The target is a Usp family protein from Williamsia.

Target sequence: MADKMLSPFQRGHFVAYTTTRQDGPIVLGCNGSEASIRAITAASRLTGGPADIILVCAIRAPSPPPRPTRLHDALKAEAYLLTDRATVDEVLRRSTEAALVAGLRPLAALYLHGDPVRVLLSTAERYQSPTIIAGMNGQSPSRLNRRLARRLPSDVALIATDGTTHLRSRSASTTHKHNQTKAWRAVHRPANA

Starting binder: MKTIKLSGGNLYLWIKIYDKKGNLLATFLLFVTEKEAKEVREEYLKFRDEYIIDFKLQPNNYA

Modelled complex:
Amino acid sequence: MADKMLSPFQRGHFVAYTTTRQDGPIVLGCNGSEASIRAITAASRLTGGPADIILVCAIRAPSPPPRPTRLHDALKAEAYLLTDRATVDEVLRRSTEAALVAGLRPLAALYLHGDPVRVLLSTAERYQSPTIIAGMNGQSPSRLNRRLARRLPSDVALIATDGTTHLRSRSASTTHKHNQTKAWRAVHRPANA
Amino acid sequence: MKTIKLSGGNLYLWIKIYDKKGNLLATFLLFVTEKEAKEVREEYLKFRDEYIIDFKLQPNNYA
Repeated sequence: MADKMLSPFQRGHFVAYTTTRQDGPIVLGCNGSEASIRAITAASRLTGGPADIILVCAIRAPSPPPRPTRLHDALKAEAYLLTDRATVDEVLRRSTEAALVAGLRPLAALYLHGDPVRVLLSTAERYQSPTIIAGMNGQSPSRLNRRLARRLPSDVALIATDGTTHLRSRSASTTHKHNQTKAWRAVHRPANA
Repeated sequence: MKTIKLSGGNLYLWIKIYDKKGNLLATFLLFVTEKEAKEVREEYLKFRDEYIIDFKLQPNNYA
């Protein structure tokens, strides 16, 4: 199946981006969890200064049912609508505040409906980002991290972090033949360039 | 379509985009100057025939 998302919002005319990837903003995945907030804070240390960032939230908010069939389902749909709007705004606000406190320069915080892997990758491509940073729980990559790494363009770095441990995914072109324990490498801060 | 480079300004521009049935499709919070806010608003309004688009501009404050 073709995976073309032809929505204008996914085609990237709503946020500025640079003409070269190495100067582009860093994409930070966020979802309002404590792990994602720790990842934002760690990004300041990983970038070594006031980096330009785009915060991206791709929480799959369930669509309300089009027609609830029972009162209980109608009450859930109504509660979902209120929670969906407030939750999105709060996630973006909290993530932004964490980034500002950490000394980063947020240019945008975006909520996009969709699969988190596709949203993060399309955002990095659209805005010519050299690096995606995403949270993980514990000292090992999450399922999201692994799905991202599998589809990562060769010119985009992916760093998974729990706030203290930082793992960079290896290039698929140079290490893919042994994609077991060597798929990720510990880092203290991004390598130069 | 116009590319607008954001400088990380002192205003918060909230943009909420809904389909014509009122479902929320996207929320953007952009950090803009007044000039950038006007430019961004102009670009998003080009899609008003397809989407319902709300804008809210706020000063940057943590009060």

Every structure and outcome here is computed rather than measured, with effects on binding inferred from models of the complex.

Q: What does Leu25→Asn + Leu30→Ala do to the starting binder, the first parent? On its second strand, Leu25 grazes target His113 and Leu30 rests against target Ala108.

A: The variant scores below the parent and is dropped. Asn25 hydrogen-bonds to target Ser7 and meets Gln10, but Ala30 hardly reaches the target, and binder Thr27 and Phe31 lose some packing. Reduced hydrophobic contact is a plausible cause, though neither replacement is tested alone.

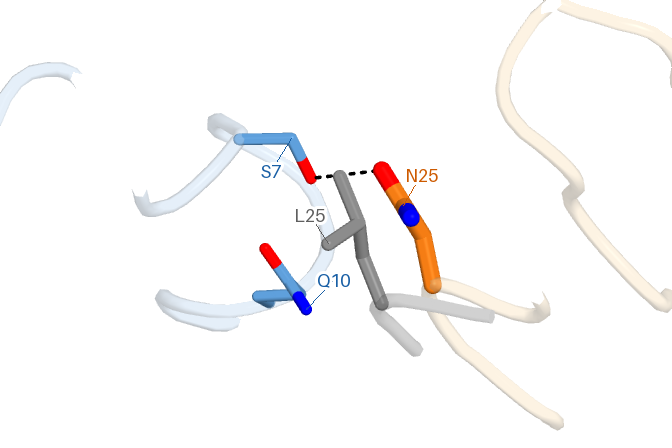
Leu25→Asn near target Ser7 and Gln10, with the old side chain gray, the new one orange and target residues blue. Each close-up shows one of several predicted models, with close polar atoms joined by dashes; only those that persist from model to model count as bonds in the text.

Q: How does Thr3→Ile + Lys5→Gln fare? These binder loop residues lie against target Tyr17 and Ala16, respectively.

A: It scores about level, so the parent stays. Ile3 only brushes target Phe14 and Tyr17, and Gln5 has no lasting partner, suggesting that the original contacts contribute little.

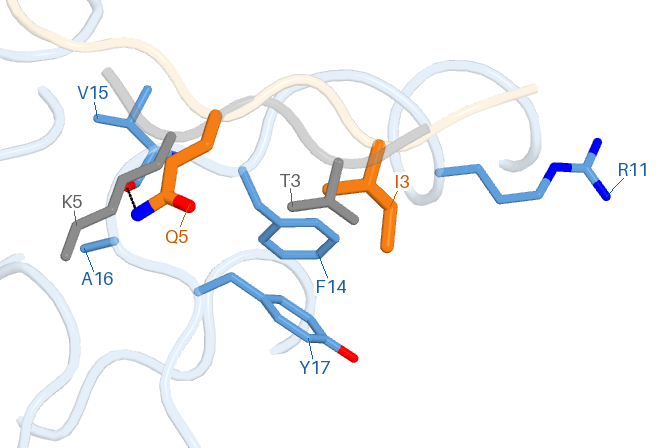
Thr3→Ile + Lys5→Gln near target Phe14, Ala16 and Tyr17.

Q: What about Phe28→Trp + Phe47→Leu? Binder Phe28, on the second strand, sits against target Phe9, Leu110 and Leu112, while Phe47, in the binder's helix, meets target Pro8.

A: The pair is computed to be unfavorable and is set aside. Trp28 keeps only target Leu110, and Leu47 loses touch. A bulkier ring may fit poorly, though the lost helix contact could also be responsible.

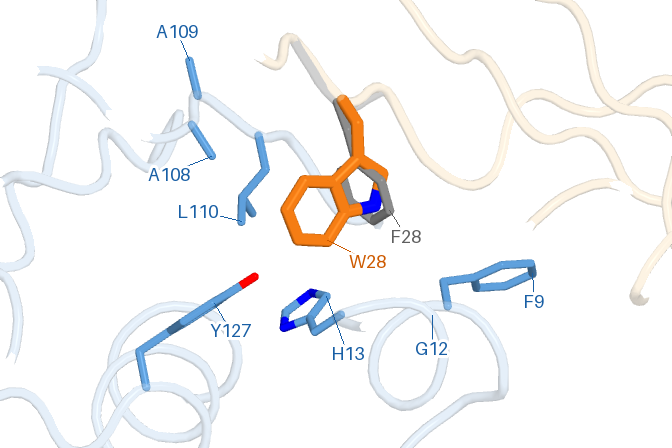
Phe28→Trp beside target Phe9, His13 and Leu110.

Q: Does Lys16→Arg matter? On the binder's first strand, Lys16 forms a salt bridge with target Asp89.

A: This variant scores above the parent and takes its place. Arg16 keeps the bridge and also lies against target Arg85. Its broad, flat guanidinium group probably adds enough contact to outweigh the nearby like charge.

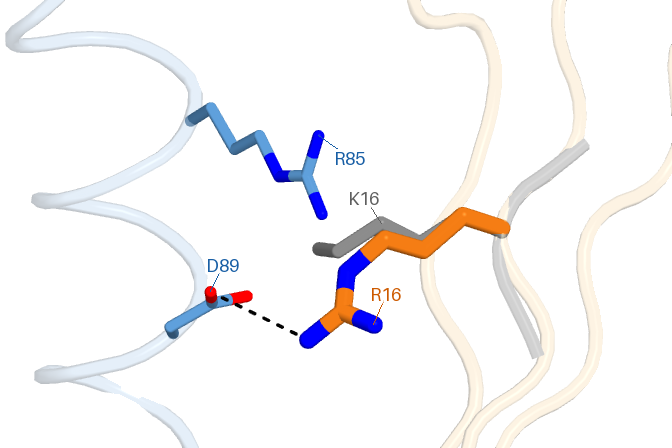
Lys16→Arg with target Arg85 and Asp89.

Q: What follows from Tyr62→Phe? This loop tyrosine near the binder's end leans on target Glu97 and Leu100.

A: The replacement is computed to be neutral and is not kept. Phe62 makes no consistent contact, so the tyrosine's packing appears dispensable.

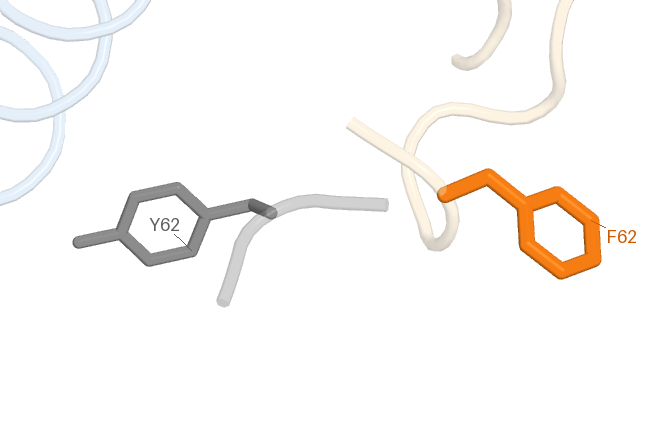
Tyr62→Phe, with the old binder overlaid on the new pose and no target residue near enough to draw.

Q: How does Ile17→Val + Phe28→Met compare? In this parent, first-strand Ile17 touches target Phe9, and Phe28 meets target Leu110 and Leu112.

A: It scores below the parent, which stays. Both new side chains reach target Phe9, and Met28 retains Leu110 but not Leu112. The shorter valine or more flexible methionine may fill this patch less snugly.

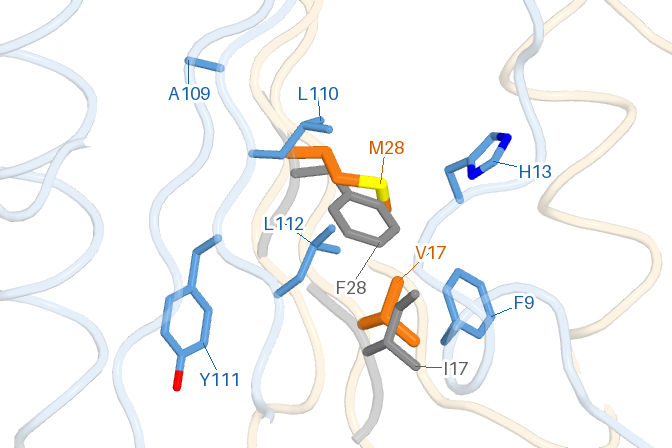
Ile17→Val + Phe28→Met near target Phe9, Leu110 and Leu112.

Q: What happens with Met1→Ile + Tyr62→Glu? At opposite ends of the binder, Met1 contacts target Phe14 and Tyr62 contacts target Glu97 and Leu100.

A: The score hardly moves, and the parent stands. Ile1 shifts to target His13 and Glu62 disengages, again suggesting little dependence on the tyrosine.

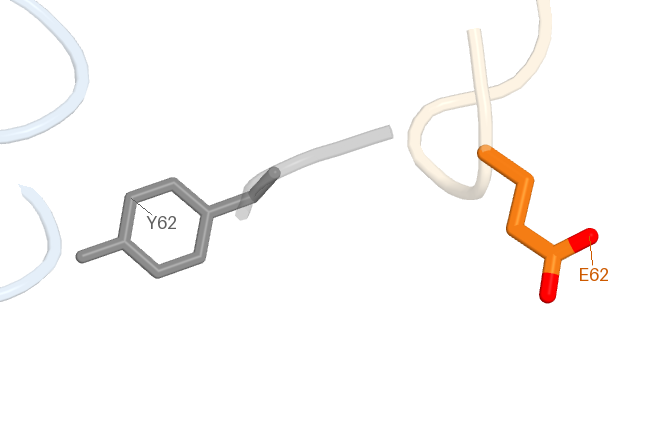
Tyr62→Glu, with the old binder superimposed on the new pose and no target residue within drawing range.

Q: And Tyr62→Ile, replacing the same ring beside target Glu97 and Leu100?

A: This is computed to be neutral, so Tyr62 remains. Ile62 just skims target Leu100. With aromatic, acidic and aliphatic replacements all tolerated, the position looks peripheral.

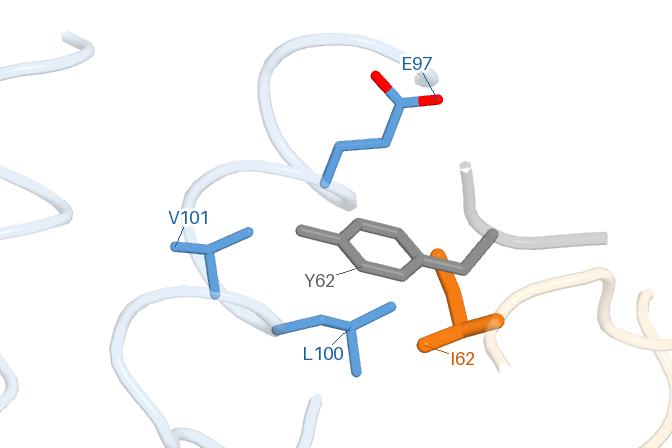
Tyr62→Ile near target Glu97, Leu100 and Val101.

Q: What comes of Lys2→Glu + Arg16→Leu? Binder loop residue Lys2 grazes target Phe14, while Arg16 engages target Arg85 and Asp89.

A: The variant scores far below the parent and is discarded. Neither new residue holds a contact. Leucine cannot replace the salt bridge, which likely explains much of the drop, although the charge reversal at binder position 2 may contribute.

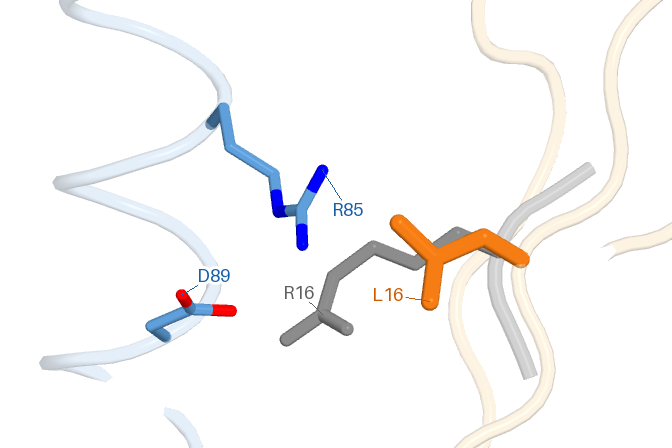
Arg16→Leu with target Arg85 and Asp89.

Q: Where does Tyr12→Glu + Phe47→Tyr land? First-strand Tyr12 lightly touches target Thr96 and Leu100, and binder Phe47 now rests on target Phe9.

A: The pair is computed to be favorable and becomes the parent. Glu12 forms a salt bridge with target Arg93, while Tyr47 preserves the ring contact. The new charge pair is the likelier reason, but the replacements are not tested separately.

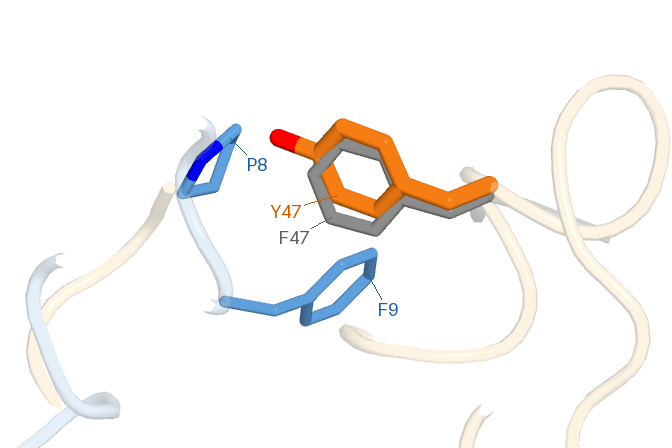
Phe47→Tyr beside target Pro8 and Phe9.

Q: What is the effect of Phe28→Glu + Asn61→Pro? Binder Phe28 sits among target Phe9, His13, Leu110 and Leu112, while binder loop residue Asn61 has no regular partner.

A: The variant scores above the parent, and both replacements carry forward. Glu28 still contacts target Phe9 and Leu110 and adds a salt bridge to Arg126, while Pro61 brushes target Arg93. Binder Leu25 gains a backbone hydrogen bond with target His113, though some packing elsewhere is lost. Glutamate may suit a hydrophobic patch with a charged rim, and proline may stiffen its loop, so the credit cannot be assigned.

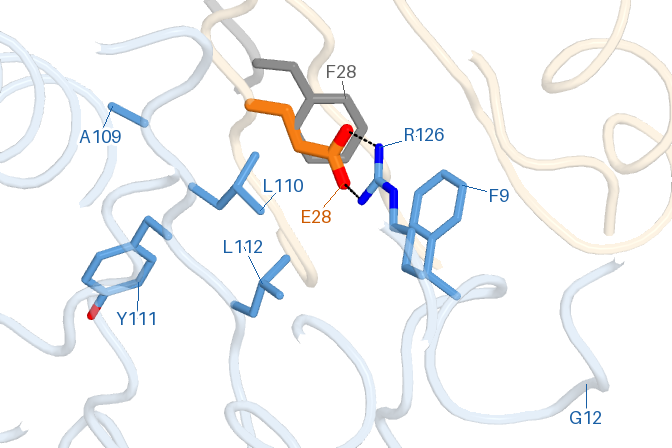
Phe28→Glu among target Phe9, Leu110, Leu112 and Arg126.

Q: How does Arg16→Gln + Asp19→Leu turn out? Binder Arg16 bridges to target Asp89 near Arg85, and loop residue Asp19 just reaches target Met5.

A: It scores level with the parent and is not adopted. Leu19 makes no stable contact, but Gln16 lies against target Arg85 and hydrogen-bonds to it. That bond, unavailable to a leucine side chain, may offset the lost salt bridge.

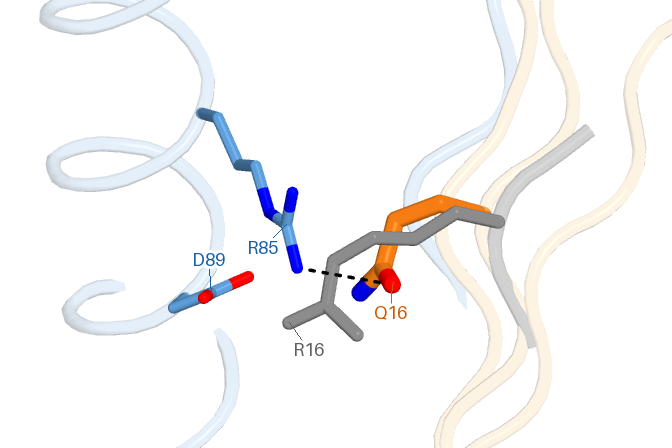
Arg16→Gln with target Arg85 and Asp89.

Q: Does Leu29→Phe make a difference? On the binder's second strand, Leu29 shares a backbone hydrogen bond with target Ala109.

A: The computed effect is neutral, and Leu29 stays. Phe29 keeps the bond and adds contact with target Asp89, Leu92 and Arg93. The contacts do not explain why this brings no gain.

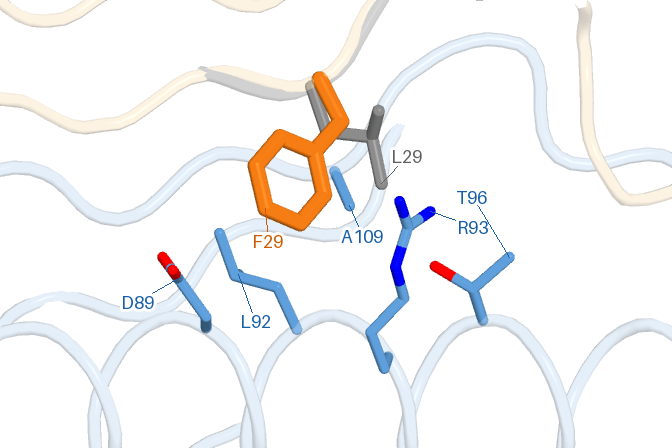
Leu29→Phe near target Asp89, Leu92, Arg93 and Ala109.

Q: What about Tyr44→Phe + Tyr47→Asp in the binder's helix? Tyr44 touches target Phe9 and hydrogen-bonds to Arg126, while Tyr47 meets target Pro8.

A: The variant roughly ties with the parent, which is retained. Phe44 settles against target Phe14, and Asp47 keeps Pro8 while forming a salt bridge with target Arg11. The new charge pair may balance the lost hydrogen bonding.

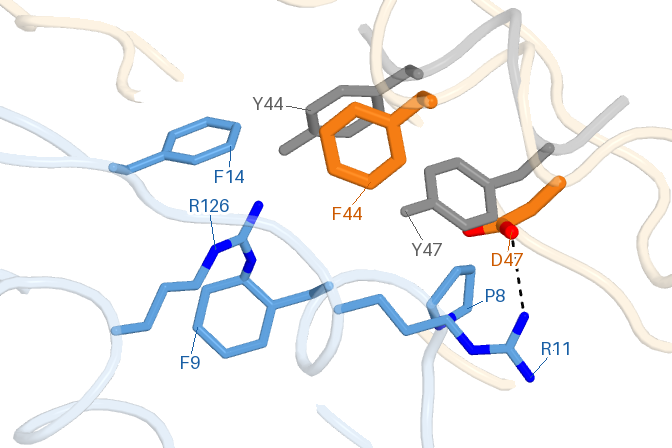
Tyr44→Phe + Tyr47→Asp with target Pro8, Phe9, Arg11, Phe14 and Arg126.

Q: How does Leu29→Tyr fare, where the binder's backbone pairs with target Ala109?

A: It is computed to be neutral and is left behind. Tyr29 hydrogen-bonds to target Asp89 and contacts Leu92 and Arg93. The backbone pairing survives with leucine, phenylalanine and tyrosine alike, and may matter more than the side chain.

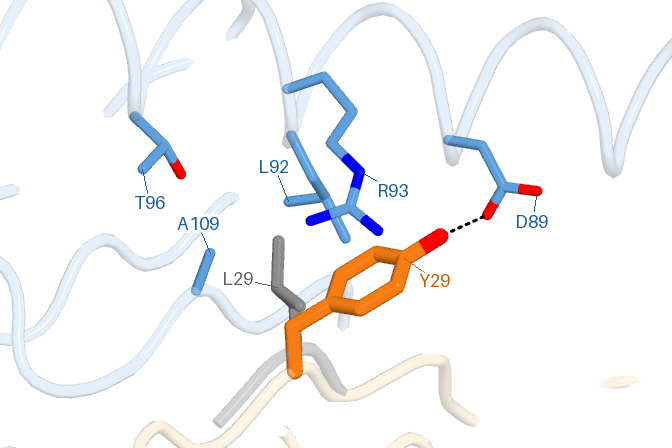
Leu29→Tyr near target Asp89, Leu92, Arg93 and Ala109.

Q: What does Thr3→Leu + Lys5→Phe do? Binder Thr3 now pairs its backbone with target Val15 and touches Arg126, while Lys5 skims target Tyr17.

A: The score is about the same, leaving the parent in place. Leu3 meets target Gln128, and Phe5 finds no steady partner. Extra hydrophobic bulk seems to offer this loop little.

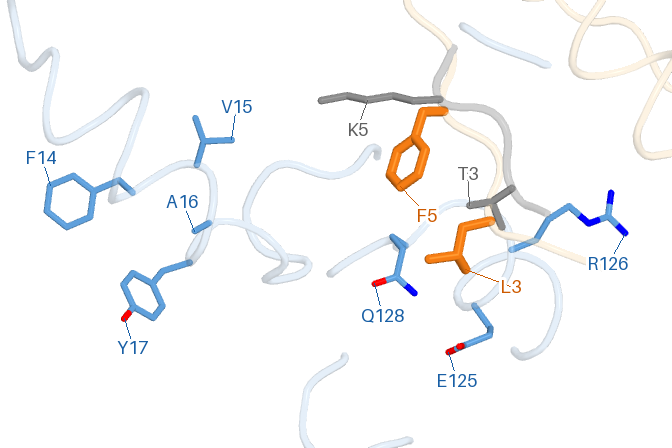
Thr3→Leu + Lys5→Phe near target Val15, Tyr17, Arg126 and Gln128.

Q: And Thr3→Leu + Leu25→Asp? Binder Thr3 contacts target Val15 and Arg126, while Leu25 touches target Met5 and pairs its backbone with His113.

A: This combination is computed to be neutral and is not kept. Leu3 makes only glancing contacts. Asp25 holds the backbone pairing and hydrogen-bonds to target Ser7, perhaps compensating for lost packing.

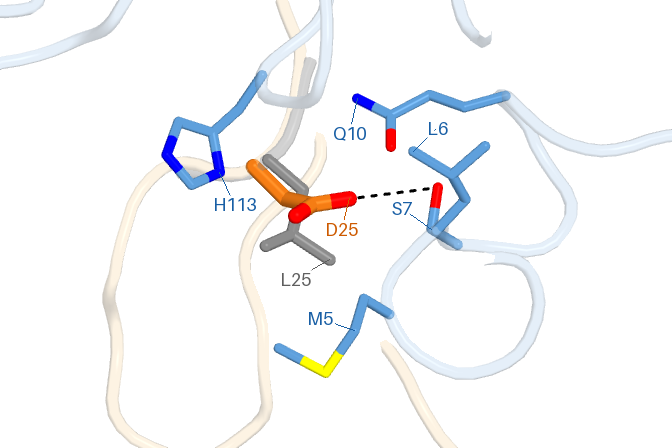
Leu25→Asp near target Met5, Ser7 and His113.

Q: What results from Met1→Ile + Leu25→Val? Binder Met1 rests on target Phe9 and Phe14 and makes backbone bonds with His13 and Val15. Binder Leu25 contacts target Met5 and His113.

A: The variant scores on a par with the parent, which stays. Ile1 only packs against target His13, while Val25 keeps the backbone bond to target His113. The preserved strand pairing may cushion changes at the binder's tip.

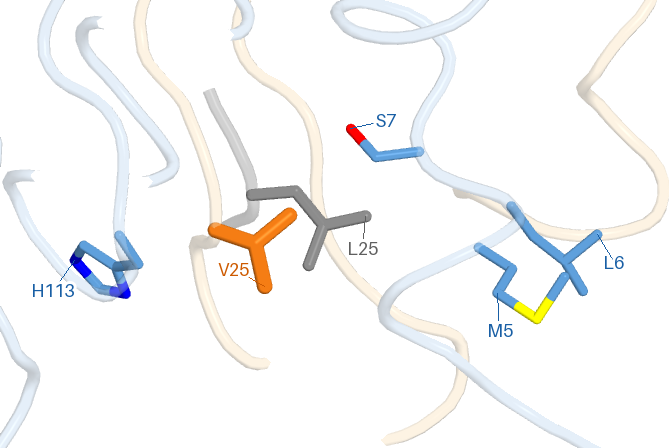
Leu25→Val near target Met5, Leu6, Ser7 and His113.

The best design overall carries Tyr12→Glu + Lys16→Arg + Phe28→Glu + Phe47→Tyr + Asn61→Pro. It scores far above the start, and its interface is predicted with confidence.

Final binder: MKTIKLSGGNLELWIRIYDKKGNLLATELLFVTEKEAKEVREEYLKYRDEYIIDFKLQPNPYA

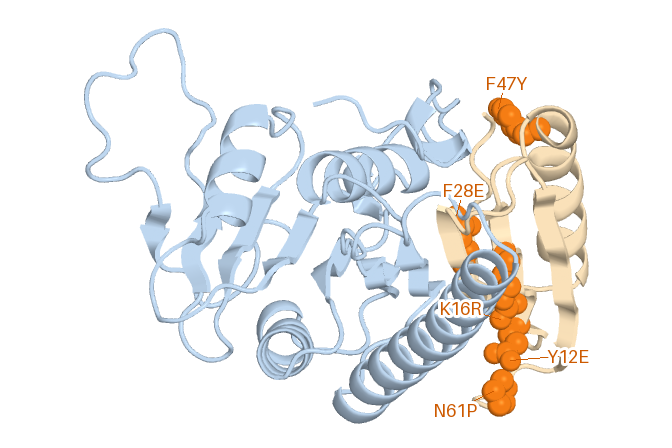
The whole final complex, with the target pale blue, the binder pale orange and side chains that differ from the start as orange spheres.

The predictions favor a binder that pairs a strand with the target's own, joining the backbone at binder positions 25, 27, 29 and 31 to target His113, Tyr111, Ala109 and Leu107. Side chains can vary at 25 and 29, while binder Thr27, Leu30 and Phe31 supply packing.

Around that strand, they favor complementary polar groups. Arginine at binder position 16, facing target Asp89, is the only gain isolated by a single replacement, and glutamine appears tolerable there. Glutamates at 12 and 28 reach target Arg93 and Arg126, each as part of a favorable pair. Tyrosine or aspartate at 47 maintains contact with target Pro8.

The changes to avoid, each seen only alongside another, are leucine at 16, alanine at 30, tryptophan or methionine at 28, and leucine at 47. Binder positions 1, 3, 5 and 62 accept the replacements tried with little change in predicted binding.